# Redesigning a nanobody against a Luteibacter ubiquitin-like protein

A glycine sat at the centre of this binding site, just past a short helix. With no side chain, it left the target's backbone open to hydrogen bonds and close packing. The target was a ubiquitin-like protein from an unclassified Luteibacter, possibly one domain of a longer chain, and the binder was a 120-residue nanobody. All structures and binding effects described here were computed, and none was measured.

Target sequence: MQIFINMLSGKQLALEVEPDTTVDEVKSKIADKEGLPTDRQRLLLPGGKGVLEDGKTLSSYGIGLDAKINLDVKRSRES

Starting nanobody: EVQLVESGGGLVQPGGSLRLSCTTSTSISSIYNIGWYRQAPGKQRELVASINFLGYINYADSMKGRFTISRDNARNTVFLEMNNLTTEDTAVYYCNALVELRGEPAKQYWGQGTQVTVSS

In silico complex, binder last:
Amino acid sequence: MQIFINMLSGKQLALEVEPDTTVDEVKSKIADKEGLPTDRQRLLLPGGKGVLEDGKTLSSYGIGLDAKINLDVKRSRES
Amino acid sequence: EVQLVESGGGLVQPGGSLRLSCTTSTSISSIYNIGWYRQAPGKQRELVASINFLGYINYADSMKGRFTISRDNARNTVFLEMNNLTTEDTAVYYCNALVELRGEPAKQYWGQGTQVTVSS
């Protein structure tokens, strides 16, 4: 299934994932496509409803087909 | 097996309204995400609106403000209220649910679709 990552630049990244894909796997896919290290990535549900945690599945957050996920870039001293 | 049955499609004039229903064969407690997708002839399928088990609603930007998704848990039914319809809304509308059945990973299920035609 496809999901969309909204980047701060305004760019939208399409990713191919499965419901049992984990958050850290999504971060790895973003790193492969965009070169942003996984430890600099923070993924958020729209509307500021919380940070997605590594090791949790997309389905555990109710993330379905064509969902939108916001990407925030951690500042260096936050890592 | 999970079954999704759409209803409420039909012919409507521009500016008109329709309410689509999607009834599921499974308890709402098994549904992680459920929503409406549409496909017009010669176009890719697109999200219209979805609602997840946490209450998060996702609308496609072009449908925001015209379409409303809602859920009746007692009836295992999800609704799409479509207002101010235009000819560009003509498509087959599909229900899709992400469901976790006992002992299986969560899986997507599709309905057969219901036709919506907006024409004068």

Numbering runs sequentially along each chain, without an antibody scheme. The glycine was the target's Gly62, between a helical turn (Ser59 to Tyr61) and a loop (continuing through Ile63 to Ala67). The nanobody approached with its three binding loops, CDR1 to CDR3, while its framework residues Tyr37, Leu47 and Trp110 covered the target's Leu65 and Asp66.

Every mutation was in the nanobody. Each mutant was built from and compared with the reference, the best design up to that point, beginning with the starting sequence.

## p.Leu54Phe + p.Asn58Gly

In CDR2, Leu54 packed against the target's Tyr61, while Asn58 only grazed Asp66, Ala67 and Lys68. Predicted affinity was essentially unchanged, and the reference stayed. The mutant could not be placed reliably on the target, so there was no telling whether the new ring reached Tyr61.

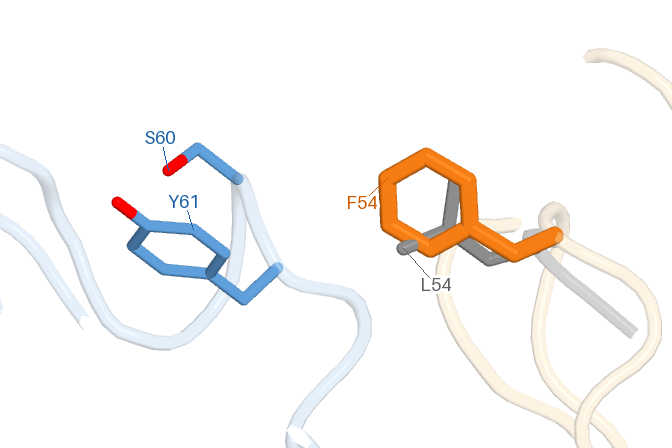
The p.Leu54Phe site beside target Ser60 and Tyr61, with the old side chain in gray, the new one in orange and target residues in blue. These views use one predicted model apiece and draw its polar contacts as dashes; the text follows the consensus of the predictions, so the two can differ.

## p.Phe53Leu

Phe53 of CDR2 lay across the target's Ser60, Tyr61 and Gly62. With leucine there, predicted affinity was lower, and the binding pose was uncertain. Leucine is also hydrophobic, but its smaller, branched side chain may have covered this stretch less well than a flat ring.

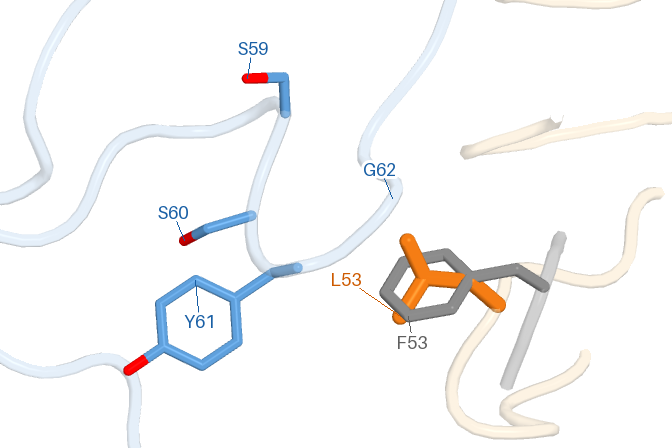
The p.Phe53Leu site with target Ser59, Ser60, Tyr61 and Gly62.

## p.Asn52Met

Asn52 of CDR2 hydrogen-bonded to the backbone of target Tyr61 and packed against Gly62. Methionine gave lower predicted affinity and no dependable pose. Its side chain has no hydrogen-bond donor, so it probably left that backbone without a polar partner.

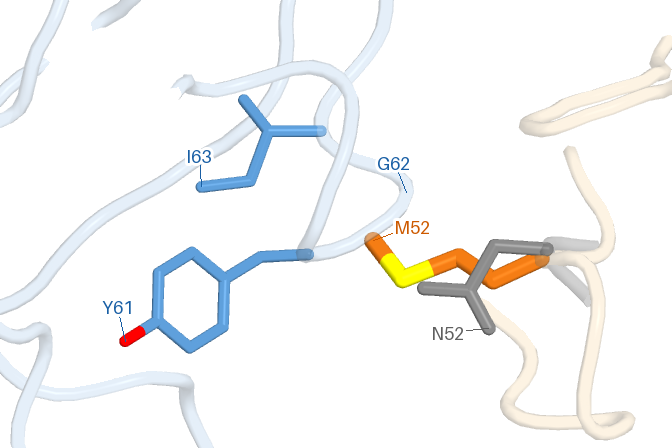
The p.Asn52Met mutation overlaid on the reference pose, near target Tyr61, Gly62 and Ile63.

## p.Asn33Phe + p.Phe53Tyr

Asn33 of CDR1 hydrogen-bonded to the target's Gly62 backbone and touched Gly64, while Phe53 covered Ser60 through Gly62. The pair had lower predicted affinity, and its placement was unresolved. One mutation replaced an amide with a ring and the other added a hydroxyl, but this mutant could not separate their effects.

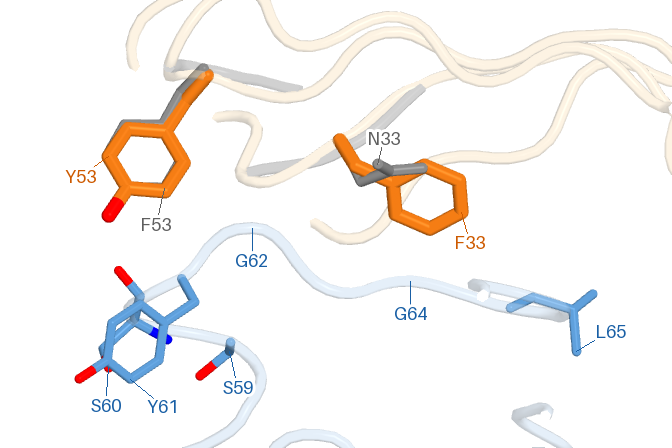
The p.Asn33Phe and p.Phe53Tyr mutations on the reference pose, with target Ser59 to Gly62, Gly64 and Leu65.

## p.Asn52Phe

Here a ring replaced Asn52, the partner of the target's Tyr61 backbone and Gly62. Predicted affinity came out lower, with no trustworthy pose. Like methionine, phenylalanine is bulkier than asparagine and lacks its amide, suggesting that hydrophobic surface was a poor substitute for a compact polar group here.

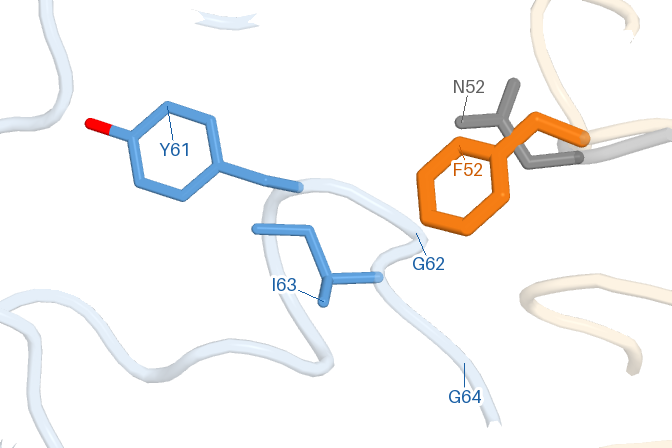
The p.Asn52Phe mutation on the reference pose, beside target Tyr61 to Gly64.

## p.Tyr56Asp + p.Leu98Tyr

Tyr56 of CDR2 rested on the target's Leu45 and Lys49 and hydrogen-bonded to the Lys49 backbone. Leu98 of CDR3 packed against target Pro19 and Ser59. Changing both left predicted affinity lower and the pose in doubt. A charged aspartate may have suited Leu45 poorly, or tyrosine may have crowded Pro19.

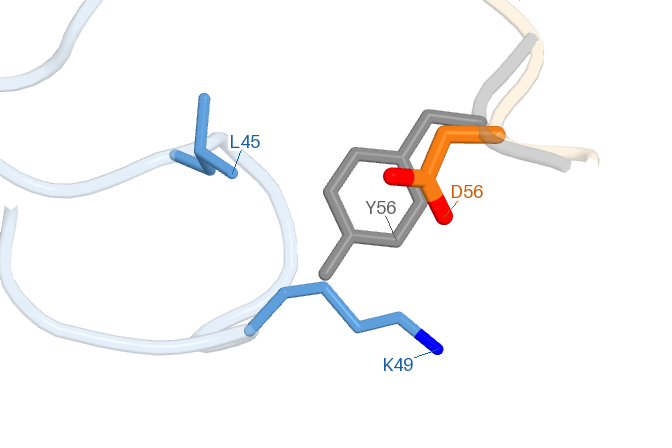
The p.Tyr56Asp mutation on the reference pose, near target Leu45 and Lys49.

## p.Asn33Tyr + p.Leu98Ile

Asn33 met the target at Gly62 and Gly64, and Leu98 met it at Pro19 and Ser59. Predicted affinity was lower for this mutant, which found no convincing pose. Tyrosine brought a large ring with a polar tip, and isoleucine moved a branch closer to the backbone. Either could have disturbed the fit.

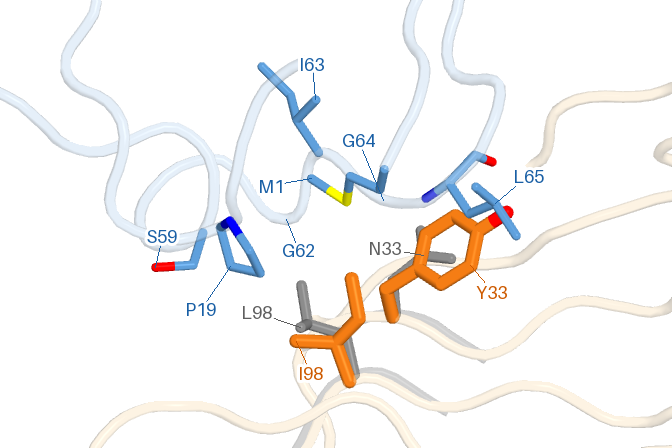
The p.Asn33Tyr and p.Leu98Ile mutations on the reference pose, with target Met1, Pro19, Ser59 and Gly62 to Leu65.

## p.Tyr56Arg

This time Tyr56, which contacted target Leu45 and Lys49, was changed alone. Arginine led to lower predicted affinity and an uncertain complex. It would have put a positive charge near a lysine and a hydrophobic leucine, a plausible mismatch with both.

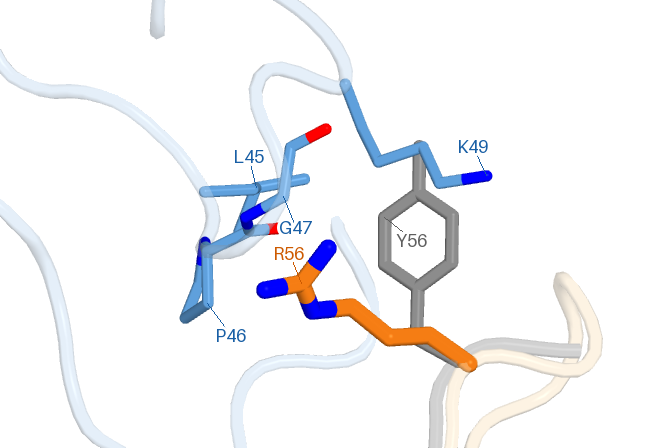
The p.Tyr56Arg mutation on the reference pose, with target Leu45, Pro46, Gly47 and Lys49.

## p.Tyr32Leu

Tyr32 of CDR1 leaned on the target's Ser59. Predicted affinity was higher with leucine, and this mutant became the reference. Leu32 kept the Ser59 contact, while elsewhere Tyr56 lost its hydrogen bond to the Lys49 backbone. The contacts did not explain the gain, although a smaller side chain may have settled more easily against the helix.

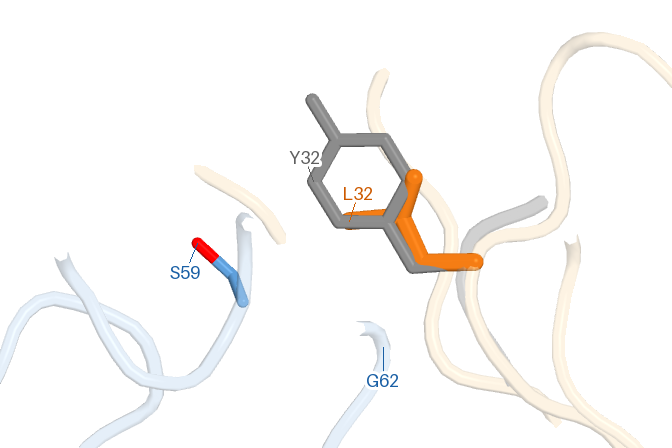
The p.Tyr32Leu site with target Ser59 and Gly62.

## p.Leu98Tyr + p.Gln108Asn

Both positions belonged to CDR3, where Leu98 touched the target's Pro19 and Ser59 and Gln108 touched Met1. Predicted affinity was much lower, and no reliable pose emerged. Tyrosine may have been too large for its space, and asparagine, one carbon shorter than glutamine, may have fallen short of Met1.

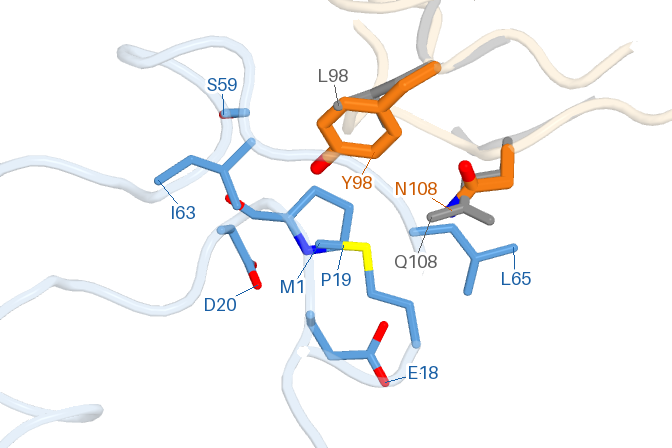
The p.Leu98Tyr and p.Gln108Asn mutations on the reference pose, with target Met1, Glu18 to Asp20, Ser59, Ile63 and Leu65.

## p.Asn33Thr + p.Asn52Lys

Asn33 and Asn52 hydrogen-bonded to the target backbone at Gly62 and Tyr61, respectively. Replacing both gave far lower predicted affinity and an unresolved pose. Their shares of the loss were unknown, though a long, charged lysine fitted the earlier pattern of larger side chains faring poorly at position 52.

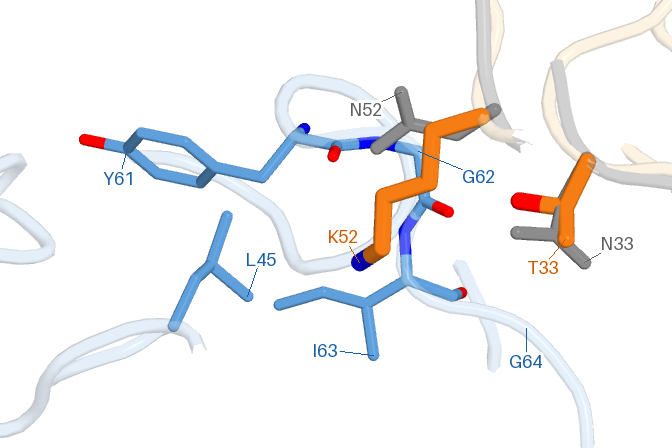
The p.Asn33Thr and p.Asn52Lys mutations on the reference pose, with target Leu45 and Tyr61 to Gly64.

## p.Phe53Arg + p.Leu98Tyr

Phe53 covered the target's Ser60 through Gly62, and Leu98 sat against Pro19 and Ser59. This combination had much lower predicted affinity and could not be positioned with confidence. Losing the ring at 53 had already been costly with leucine. Tyr98 had now appeared in three mutants with lower predicted affinity, but always with a second mutation, so its own effect remained unproven.

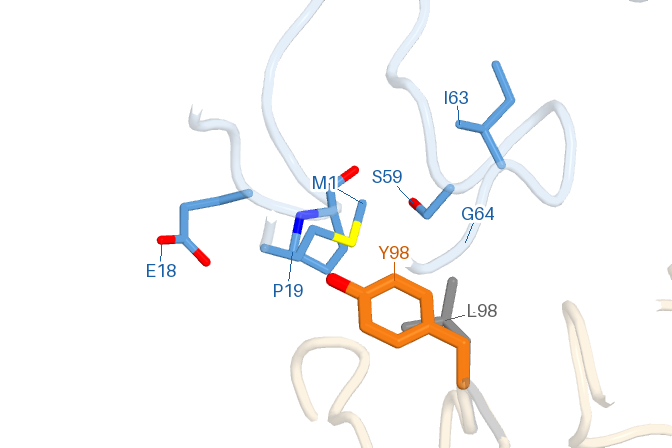
The p.Leu98Tyr mutation on the reference pose, with target Met1, Glu18, Pro19, Ser59, Ile63 and Gly64.

## p.Asn58Val

Asn58 made only glancing contact with the target's Asp66, Ala67 and Lys68. Valine left predicted affinity about level, and the reference was retained. Val58 had no persistent contact with the target, suggesting that this position at the rim contributed little.

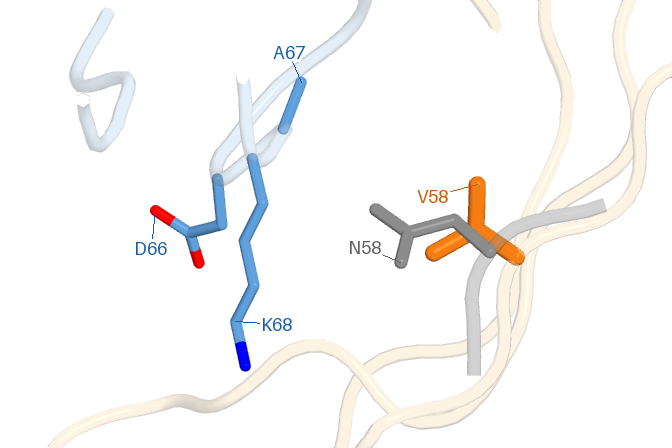
The p.Asn58Val site near target Asp66, Ala67 and Lys68.

## p.Ala106Phe

Ala106 of CDR3 just brushed the target's Pro19 and Ser59. With phenylalanine, predicted affinity was far lower, and the pose became uncertain. The ring may have collided with the target or reshaped CDR3. A light contact did not necessarily mean there was room to grow.

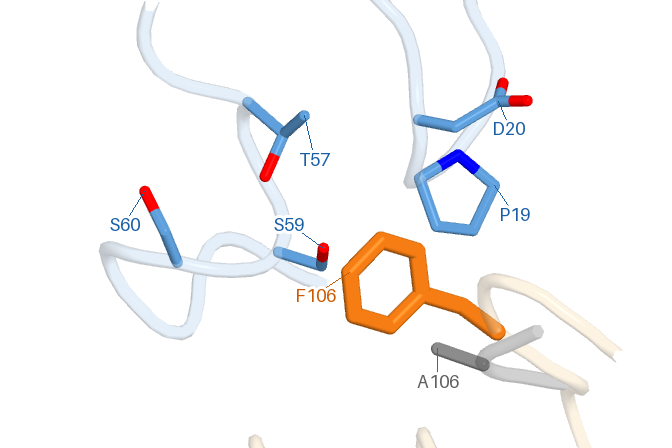
The p.Ala106Phe mutation on the reference pose, with target Pro19, Asp20, Thr57, Ser59 and Ser60.

## p.Tyr56His + p.Asn96Ser

In this reference Tyr56 packed on the target's Leu45, while Asn96 of CDR3 had no lasting target contact. The mutant showed lower predicted affinity and no well-defined pose. Histidine may have been too polar a partner for Leu45, though serine could also have altered the base of CDR3.

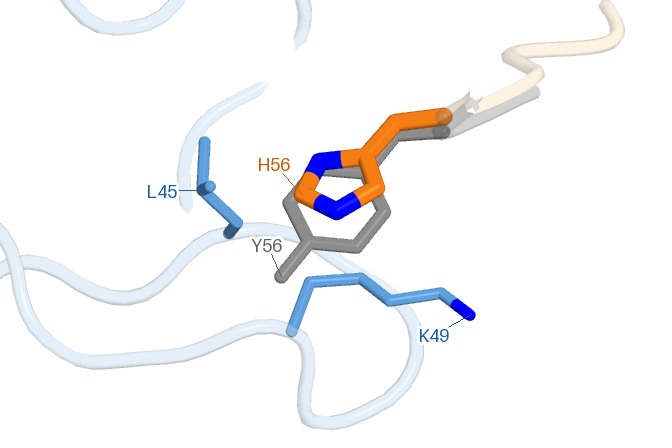
The p.Tyr56His site with target Leu45 and Lys49.

## p.Asn33Phe

Asn33, with its hydrogen bond to the target's Gly62 backbone and its contact with Gly64, was now replaced alone. Predicted affinity was much higher, and the mutant became the reference, carrying Leu32 and Phe33.

Phe33 gave up the hydrogen bond but packed on both glycines, whose lack of side chains probably let the ring lie close. The nanobody's Asn52 gained a hydrogen bond to the Gly62 backbone, perhaps taking over the polar role. Elsewhere, a salt bridge between nanobody Asp61 and target Lys68 disappeared.

The same mutation had accompanied lower predicted affinity when paired with p.Phe53Tyr. That cast suspicion on Tyr53, but the earlier mutant also still had Tyr32, so the comparison was not clean.

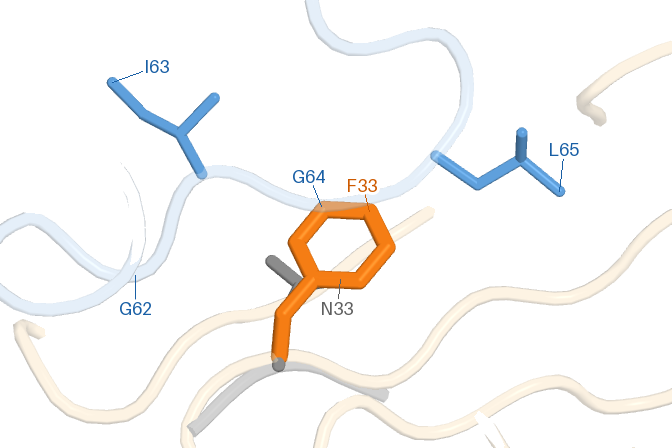
The p.Asn33Phe site with target Gly62, Ile63, Gly64 and Leu65.

## p.Asn96Leu

Asn96 now made slight contact with the target's Leu65. Leucine there resulted in far lower predicted affinity, without a credible pose. So faint a contact could not explain so large a loss. Asparagine may have supported the shape of CDR3, which would also fit the earlier result with serine.

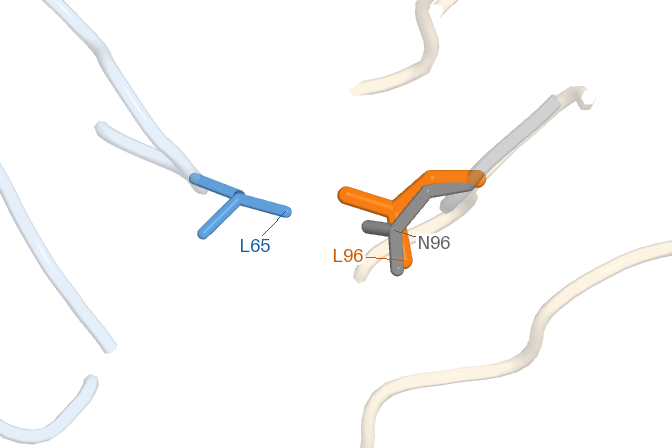
The p.Asn96Leu mutation on the reference pose, beside target Leu65.

## p.Tyr56Ile + p.Asn58Ser

Tyr56 packed against the target's Leu45 and Lys49 in this reference, and Asn58 skimmed Lys68. Together the mutations gave higher predicted affinity, and both were kept. Ile56 touched only Leu45, Ser58 made no stable target contact, and nanobody Phe33 gained contact with target Ile63.

A nonpolar isoleucine plausibly suited Leu45 better than the aspartate, arginine or histidine tried before. Earlier changes at 58 had seemed neutral, which pointed toward Ile56, but neither mutation was tested alone.

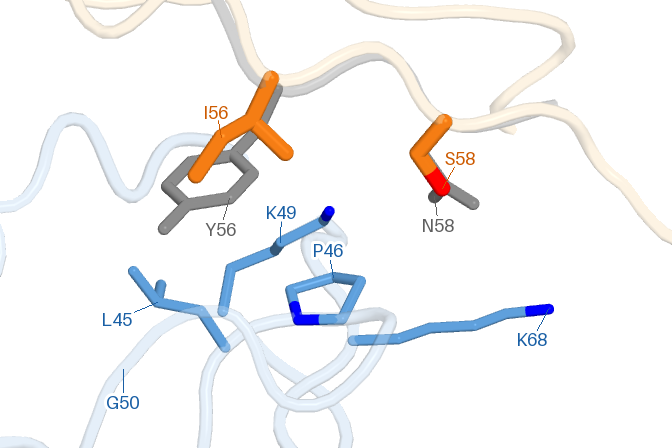
The p.Tyr56Ile and p.Asn58Ser sites with target Leu45, Pro46, Lys49, Gly50 and Lys68.

## The final design: p.Tyr32Leu + p.Asn33Phe + p.Tyr56Ile + p.Asn58Ser

That mutant was the best overall, with much higher predicted affinity than the starting nanobody and a confidently modelled interface. Its Phe33 spanned the target's Gly62, Ile63 and Gly64 and also reached Ala67.

Final nanobody: EVQLVESGGGLVQPGGSLRLSCTTSTSISSILFIGWYRQAPGKQRELVASINFLGIISYADSMKGRFTISRDNARNTVFLEMNNLTTEDTAVYYCNALVELRGEPAKQYWGQGTQVTVSS

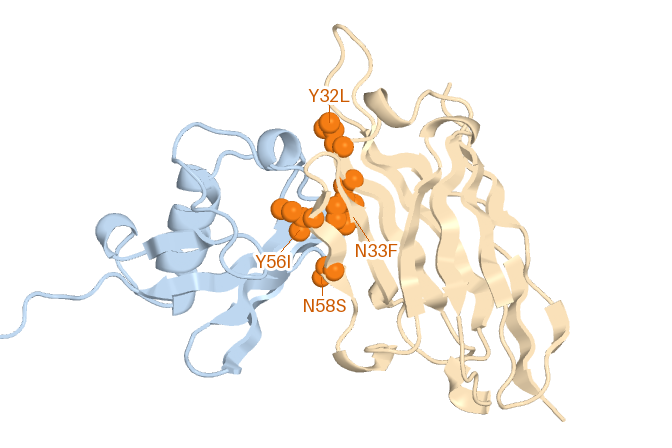
The whole final complex, with the target in pale blue, the nanobody in pale orange and side chains that differ from the start as orange spheres.

## What this target wanted from a binder

The predictions favored flat rings and a compact hydrogen-bonding group around the target's Gly62. On the nanobody, that meant Phe33 over the glycine-rich loop, Phe53 against Ser60 and Gly62, and Asn52 bonded to the backbone of Tyr61 and Gly62.

Around this centre, they favored medium-sized aliphatic side chains: Leu32 on the target's Ser59, Ile56 on Leu45, and Leu98 on Pro19 and Ser59, although position 98 was never changed alone. Leu54 on target Tyr61 and Gln108 on Met1 completed the loop contacts. Framework Tyr37, Leu47 and Trp110 held the target's Leu65 and Asp66, with Tyr37 hydrogen-bonding to the Leu65 backbone, but were never varied. Position 58 appeared tolerant, and the final design did without the Lys49 hydrogen bond and the Lys68 salt bridge.

The predictions argued against larger side chains at 52, leucine at 53, arginine at 56, leucine at 96 and a bulky ring at 106. Evidence from paired mutations also discouraged tyrosine or arginine at 53, aspartate or histidine at 56, and tyrosine at 98.